# Fitting a minibinder to phage baseplate assembly protein V

A tyrosine, paired with another in a loop, marks one end of an otherwise largely aliphatic site on phage baseplate assembly protein V from Paenibacillaceae. Here a 66-residue minibinder is mutated against that site. All structures and effects on binding are computed rather than measured.

Target sequence: MSVIENLIRKGLVSSVDAKKHTVRVVFEDKDNLVSGDLPVIVPYSTKAKAYRLPEVSESALCVFLGNGIQNGFCLGSYYTDEDAPPVSNKDQIGTWFEDGSYVYFDKTSKTLHVKAAGNVRIEGDLTVTGSITSESLQTKSIMTDSITRAGEAL

Starting binder: HNKDGKMTKEEVLKEIEKEAENFRPQLQPKIRRAGTIAANYLFEELGYEDGDEVLEIIKERLKQFQ

The two are predicted to dock like this:
Amino acid sequence: MSVIENLIRKGLVSSVDAKKHTVRVVFEDKDNLVSGDLPVIVPYSTKAKAYRLPEVSESALCVFLGNGIQNGFCLGSYYTDEDAPPVSNKDQIGTWFEDGSYVYFDKTSKTLHVKAAGNVRIEGDLTVTGSITSESLQTKSIMTDSITRAGEAL
Amino acid sequence: HNKDGKMTKEEVLKEIEKEAENFRPQLQPKIRRAGTIAANYLFEELGYEDGDEVLEIIKERLKQFQ
């Protein structure tokens, strides 16, 4: 195989190694040959760490620097017709999850949207400069200057 | 360009930046990264001296993402 031929390739993730955070990639245009273990490029890896394992069948952009398709890097993924963007809105930035959960900022409304199909867990103190609206509150204690019920003092 | 009228590595890298603009916005950072890694490899490890040839090789490989 020519070094040139393998220099830059697109493929599909065929397997994932969670311990090493590597992938193997299959190239359908190359008789379904499978790469060696490829490290996945991340935004940051030292002290602060970006963590998300690729999925099997996810599109992968790869580079190979000699030795065929055994050694190289997976530079990440991209949207396709099969794996479309979650939104078509340049003013939204965030992460959308398979179960319908999301965290995103909307630049137009200047709003942080959080939806958890399960729970939102916060460890640490919470300070809110505005109001809190909820259907119910369960807490061990409350310290406040006043309490009203339906606008009336208790 | 160098004395032979061929693009330098620095000029090839600038052309790769321009070429990335022809791709969907979501891909542009990855195209720049892949192109830069490939160009450095061709010039520094494989000893290519003809920047016009290097650019053509890289652009051909990048077509699969258009």
């Amino acid at each position: 195989m020519s070094v040139i031929e393998n220099l830059i390739r697109k493929g599909l993730v065929s397997s994932v190694d969670a311990k090493k955070h590597t992938v193997r990639v299959v190239f359908e245009d190359k008789d379904n040959l499978v790469s060696g273990d490829l490290p996945v490029i991340v935004p940051y890896s030292t002290k602060a760490k970006a963590y998300r394992l690729p999925e099997v069948s996810e599109s992968a952009l790869c580079v190979f620097l000699g030795n065929g398709i055994q050694n190289g890097f997976c530079l990440g993924s991209y949207y396709t017709d099969e794996d479309a963007p979650p939104v078509s809105n340049k003013d939204q930035i965030g992460t959308w999850f398979e179960d319908g959960s999301y965290v995103y900022f909307d630049k137009t409304s200047k709003t942080l949207h959080v939806k958890a199909a399960g729970n939102v867990r916060i460890e640490g103190d919470l300070t809110v400069t505005g109001s809190i609206t909820s259907e119910s509150l369960q807490t061990k204690s409350i310290m406040t200057d006043s309490i009203t019920r339906a606008g009336e003092a208790l | 360009h160098n004395k032979d009228g061929k693009m330098t590595k620095e000029e090839v890298l600038k052309e790769i930046e321009k070429e990335a603009e022809n791709f969907r916005p979501q891909l542009q950072p990855k195209i720049r990264r892949a192109g830069t890694i490939a160009a450095n490899y061709l010039f520094e490890e494989l000893g290519y001296e003809d920047g016009d040839e290097v650019l053509e090789i890289i652009k051909e490989r990048l077509k699969q993402f258009q």

The binder's second helix runs from target Tyr78 and Tyr79, past Leu75, to Leu65, Leu7 and Ile8. Its third helix meets the target from Ile4 to Lys10. Each mutant is made from, and compared with, the parent sequence, meaning the best binder so far.

## 1. A34W and R61F

How would you characterise the impact of A34W and R61F on the bound state?

Result: The modelled bound state is greatly destabilised. In the parent sequence, Ala34 and Arg61 rest against target Ile8, and Arg61 hydrogen-bonds to the target backbone at Glu5 and Ile8. The mutant cannot be placed reliably. Tryptophan may be too bulky, and a phenylalanine side chain cannot donate hydrogen bonds, so either could be responsible.

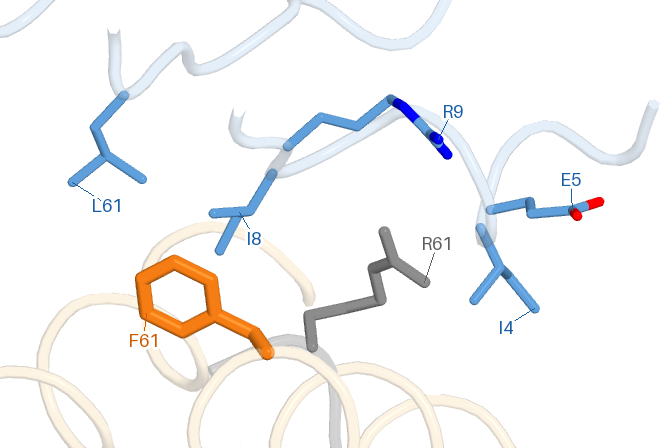
R61F near target Glu5, Ile8 and Arg9, with the old side chain gray, the new one orange and target residues blue. Throughout, dashed lines are the polar contacts of just the one model drawn; only those that persist from model to model count as bonds in the text.

## 2. Q26H and P29D

Is binding better after Q26H and P29D, or not?

Result: Better, yes, in the prediction. Like the glutamine, binder His26 lies against target Tyr78 and Tyr79 and hydrogen-bonds to the latter's backbone. Position 29 makes no steady contact before or after. Elsewhere, binder Lys30 gains packing and a hydrogen bond to target Ser77, and binder Ile37 reaches target Leu75. The helix may settle differently, though neither mutation can be credited alone. Both are carried forward.

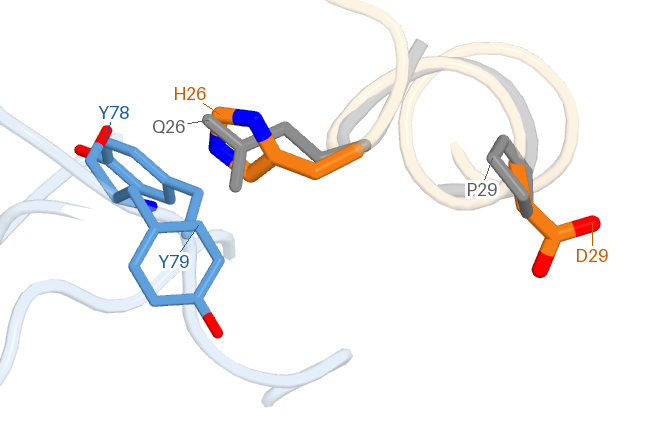
Q26H and P29D with target Tyr78 and Tyr79.

## 3. H26F and F65D

Gain, loss or no change from H26F and F65D?

Result: A large predicted loss, with no dependable pose. Binder Phe65 normally nestles among target Ile8, Lys10, Leu61 and Tyr78, where a carboxylate is probably costly to bury. H26F also removes the polar ring beside target Tyr79.

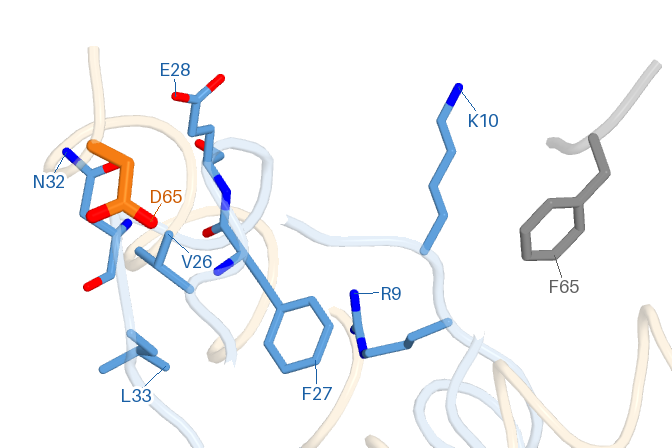
F65D laid onto the parent's pose, near target Arg9, Lys10 and Glu28.

## 4. L27G and A34Q

What do L27G and A34Q do to the bound state?

Result: It is predicted to be strongly destabilised, and no convincing arrangement emerges. Glycine removes the binder side chain that meets target Tyr78 and may loosen the helix. Glutamine may crowd the spot where alanine meets target Ile8.

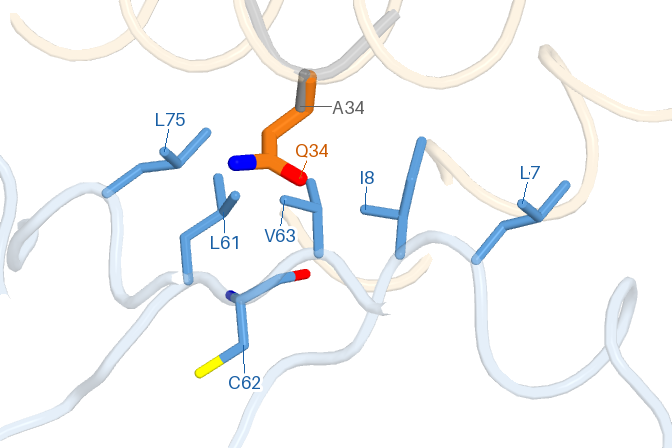
A34Q laid onto the parent's pose, near target Ile8, Leu61 and Val63.

## 5. K30Y and Y41F

Do K30Y and Y41F improve binding, or not?

Result: They do not; predicted binding is far worse. In the parent sequence, Lys30 lies along target Leu75, Gly76 and Ser77, hydrogen-bonding to the Ser77 backbone, while binder Tyr41 leans on target Leu65. The mutant's placement is uncertain. A rigid ring may substitute poorly for flexible lysine, but the lost hydroxyl at 41 could also matter.

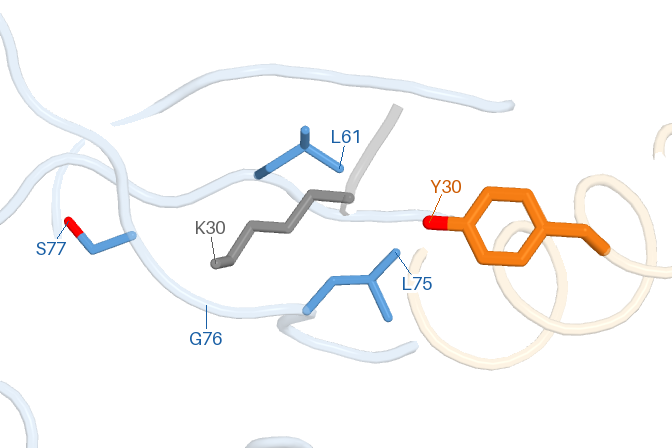
K30Y laid onto the parent's pose, near target Leu75, Gly76 and Ser77.

## 6. H26Y

Is H26Y a gain, a loss or neither?

Result: A predicted loss. Binder Tyr26 still contacts target Tyr79, but gives up the hydrogen bond to its backbone and the packing on Tyr78. Binder Arg61 also loses its packing against target Glu5. The larger ring probably cannot put its polar group where histidine does.

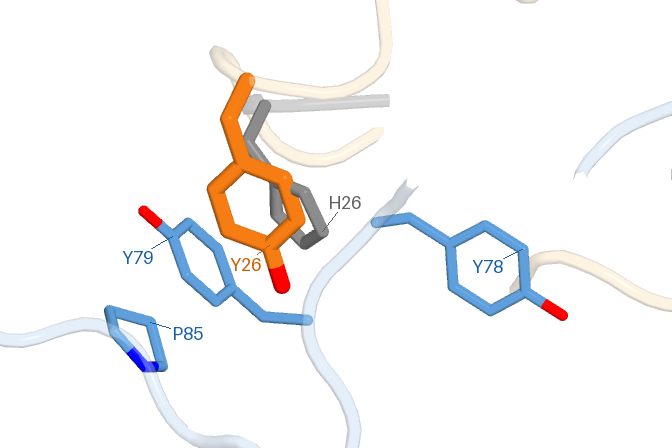
H26Y with target Tyr78, Tyr79 and Pro85.

## 7. K30S and I57M

How does the bound state respond to K30S and I57M?

Result: It is sharply destabilised in the model, leaving no trustworthy pose. Serine is probably too short to reach target Ser77 as lysine does. In the third helix, methionine replaces the isoleucine that sits against target Ile4. Their effects cannot be separated.

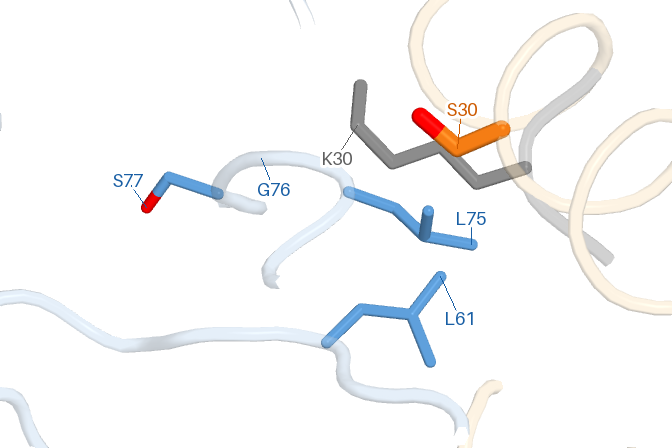
K30S with target Leu75, Gly76 and Ser77.

## 8. R24Y and L27A

Is binding better with R24Y and L27A?

Result: No, it is expected to be much worse. Binder Ala27 only grazes target Tyr78, which leucine packs against. In the binder's loop, Tyr24 loses arginine's faint contact with target Tyr79, and in the helix Ile37 comes away from target Leu75. Reduced hydrophobic contact is a plausible cause.

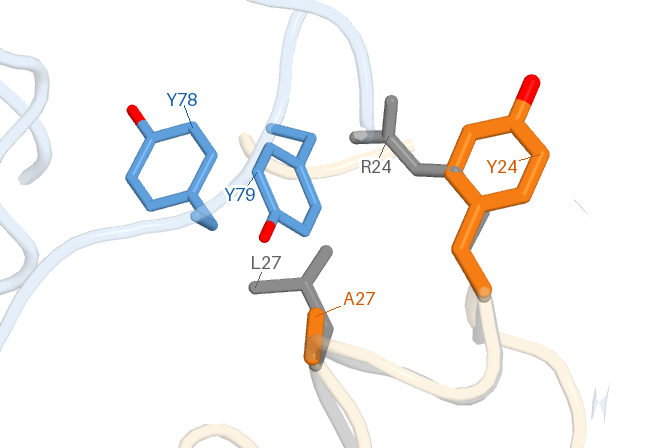
L27A and R24Y with target Tyr78 and Tyr79.

## 9. Y48F and F65L

Gain, loss or no change from Y48F and F65L?

Result: A computed loss. Binder Leu65 keeps target Lys10 and Leu61 but misses Ile8 and Tyr78, and binder Ile37 loses target Leu75. Either ring at loop position 48 merely brushes target Ile4. The contacts suggest that leucine underfills phenylalanine's space, although F65L is not tested alone.

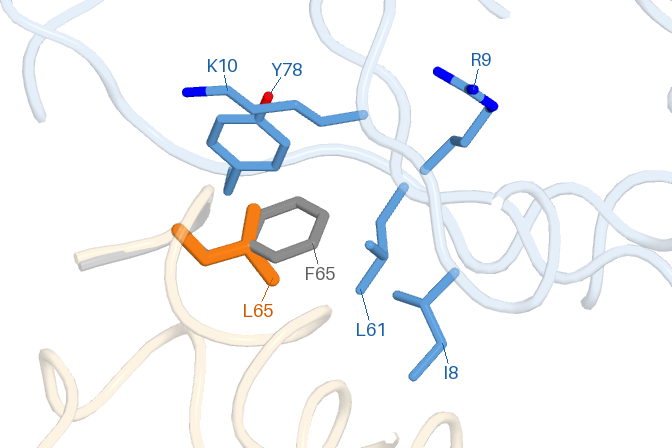
F65L with target Ile8, Lys10, Leu61 and Tyr78.

## 10. H26V

How would you describe the effect of H26V on the bound state?

Result: The predicted bound state is greatly destabilised, with no reliable geometry. Valine is short, nonpolar and ill-suited to helices, so it probably replaces neither histidine's packing nor its hydrogen bond to target Tyr79. Together with H26Y, this suggests that both size and polarity count here.

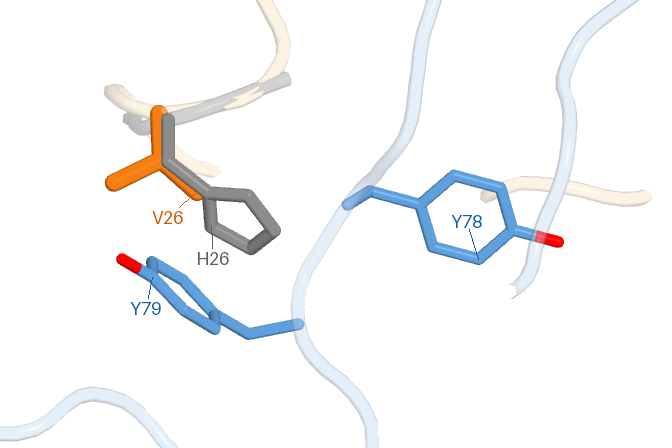
H26V with target Tyr78 and Tyr79.

## 11. L27F and F65Q

Is binding better after L27F and F65Q, or not?

Result: It is predicted to be far worse. Binder Phe27 keeps target Tyr78 and adds Leu61. Binder Gln65 leaves those residues, contacts target Arg9 and hydrogen-bonds to the backbone of Ile8 and Lys10, while binder Gln64 loses similar contacts. Binder Arg24 gains a salt bridge to target Asp81. The contacts do not readily explain so large a drop; perhaps the new polar bonds mostly replace old ones while aromatic burial at 65 is lost.

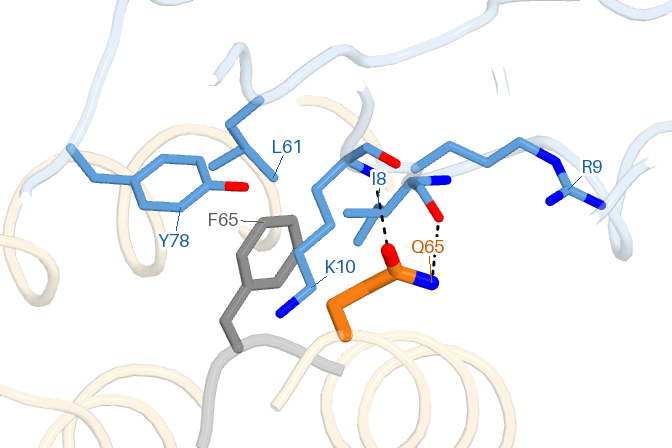
F65Q with target Ile8, Arg9, Lys10, Leu61 and Tyr78.

## 12. R24E and I58F

Do R24E and I58F bring a gain, a loss or no change?

Result: A large predicted loss, without a credible pose. Binder Arg24 and Ile58 only skim target Tyr79 and Ile8, respectively, so their contacts explain little. Charge reversal or crowding by phenylalanine may be involved.

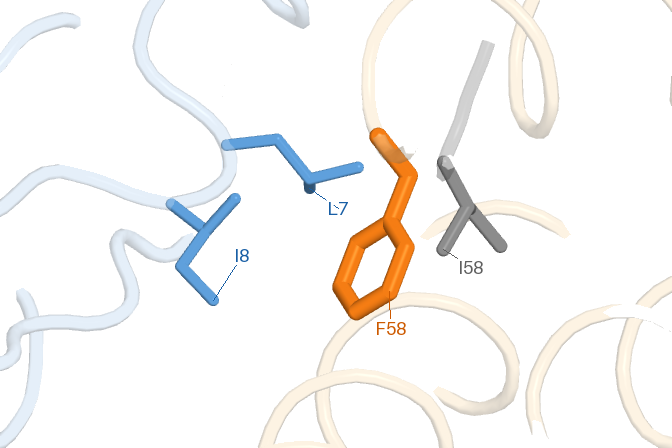
I58F with target Leu7 and Ile8.

## 13. L27Y

What is the impact of L27Y on the bound state?

Result: The modelled complex is severely destabilised, and the binder's position is unresolved. This lone mutation shows that position 27 is sensitive. Tyrosine's long, hydroxyl-tipped side chain may not fit where leucine meets target Tyr78.

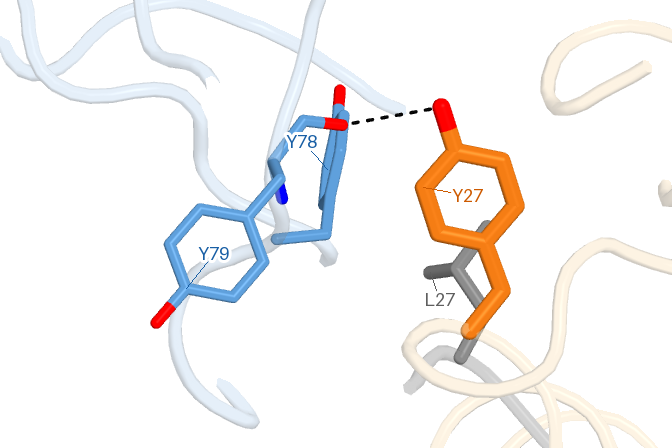
L27Y with target Tyr78 and Tyr79.

## 14. I31V and R33L

Does binding improve after I31V and R33L, or not?

Result: Yes, predicted binding improves. Binder Leu33 packs against target Leu75, whereas the parent's arginine only brushes target Ile41 and Leu75. Binder Val31 drops a marginal contact with target Leu61, and binder Lys30 loses its packing on target Ser77 but keeps the hydrogen bond. Pairing leucine with leucine plausibly helps, though I31V may contribute. Both mutations join the parent sequence.

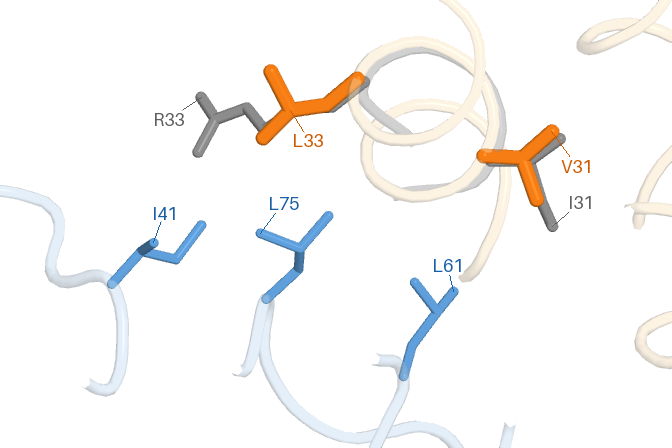
R33L and I31V with target Ile41, Leu61 and Leu75.

## 15. Y41R

Gain, loss or no change from Y41R?

Result: A predicted gain. Binder Arg41 keeps tyrosine's contact with target Leu65, adds Leu7 and Gly66, and hydrogen-bonds to the target backbone at Phe64 and Gly66. Binder Leu46 gains target Val3, while binder Ile37 loses target Leu65. Arginine likely suits this spot because its stem covers nonpolar surface while its tip reaches backbone carbonyls. Y41R is carried forward.

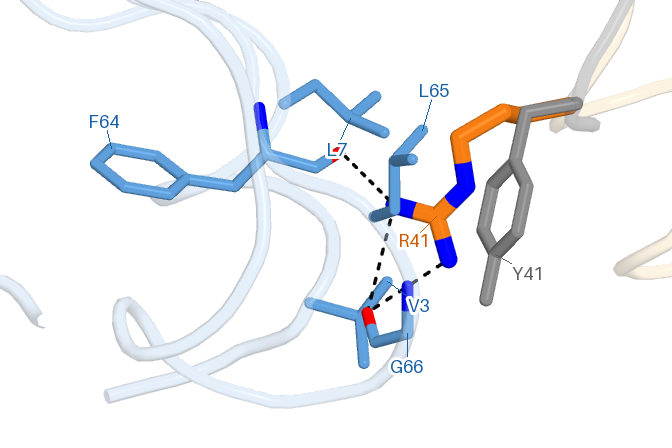
Y41R with target Leu7, Phe64, Leu65 and Gly66.

## 16. L27E

How would you characterise the impact of L27E on the bound state?

Result: The computed bound state is greatly destabilised. Binder Glu27 trades leucine's packing for glancing contact with target Tyr78 and Tyr79. Neighbouring binder His26 loses both its packing on target Tyr78 and its hydrogen bond to Tyr79. A charge here appears to unsettle this end of the interface.

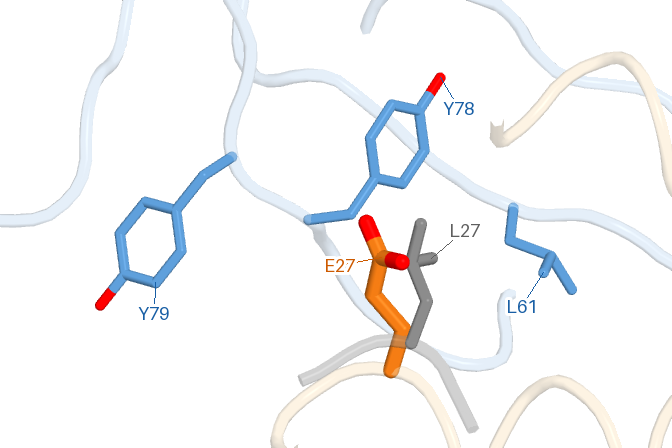
L27E with target Leu61, Tyr78 and Tyr79.

## What this target wants

The best design is mutant 15, which carries Q26H, P29D, I31V, R33L and Y41R and is predicted to bind far better than the starting binder.

Final binder: HNKDGKMTKEEVLKEIEKEAENFRPHLQDKVRLAGTIAANRLFEELGYEDGDEVLEIIKERLKQFQ

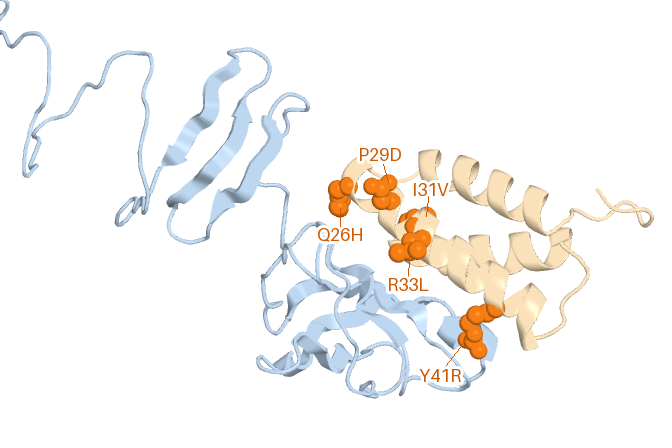
The whole final complex, with the target pale blue, the binder pale orange and side chains that differ from the start as orange spheres.

Against the target's tyrosine pair, the predictions favor a compact hydrogen-bonding residue, histidine, at binder position 26 and an aliphatic leucine at 27. Single mutations argue against tyrosine or valine at 26, and against tyrosine or glutamate at 27. They also support arginine at 41, which reaches the target backbone.

The remaining evidence comes from paired mutations and is less certain. Near target Leu75, the predictions favor a long hydrogen-bond donor at binder position 30 and a hydrophobic residue at 33. Around target Ile8, they favor keeping the binder's small Ala34, hydrogen-bonding Arg61 and aromatic Phe65. They suggest avoiding bulk at 34, smaller or polar side chains at 65, and replacements that give up hydrogen bonds to the target backbone.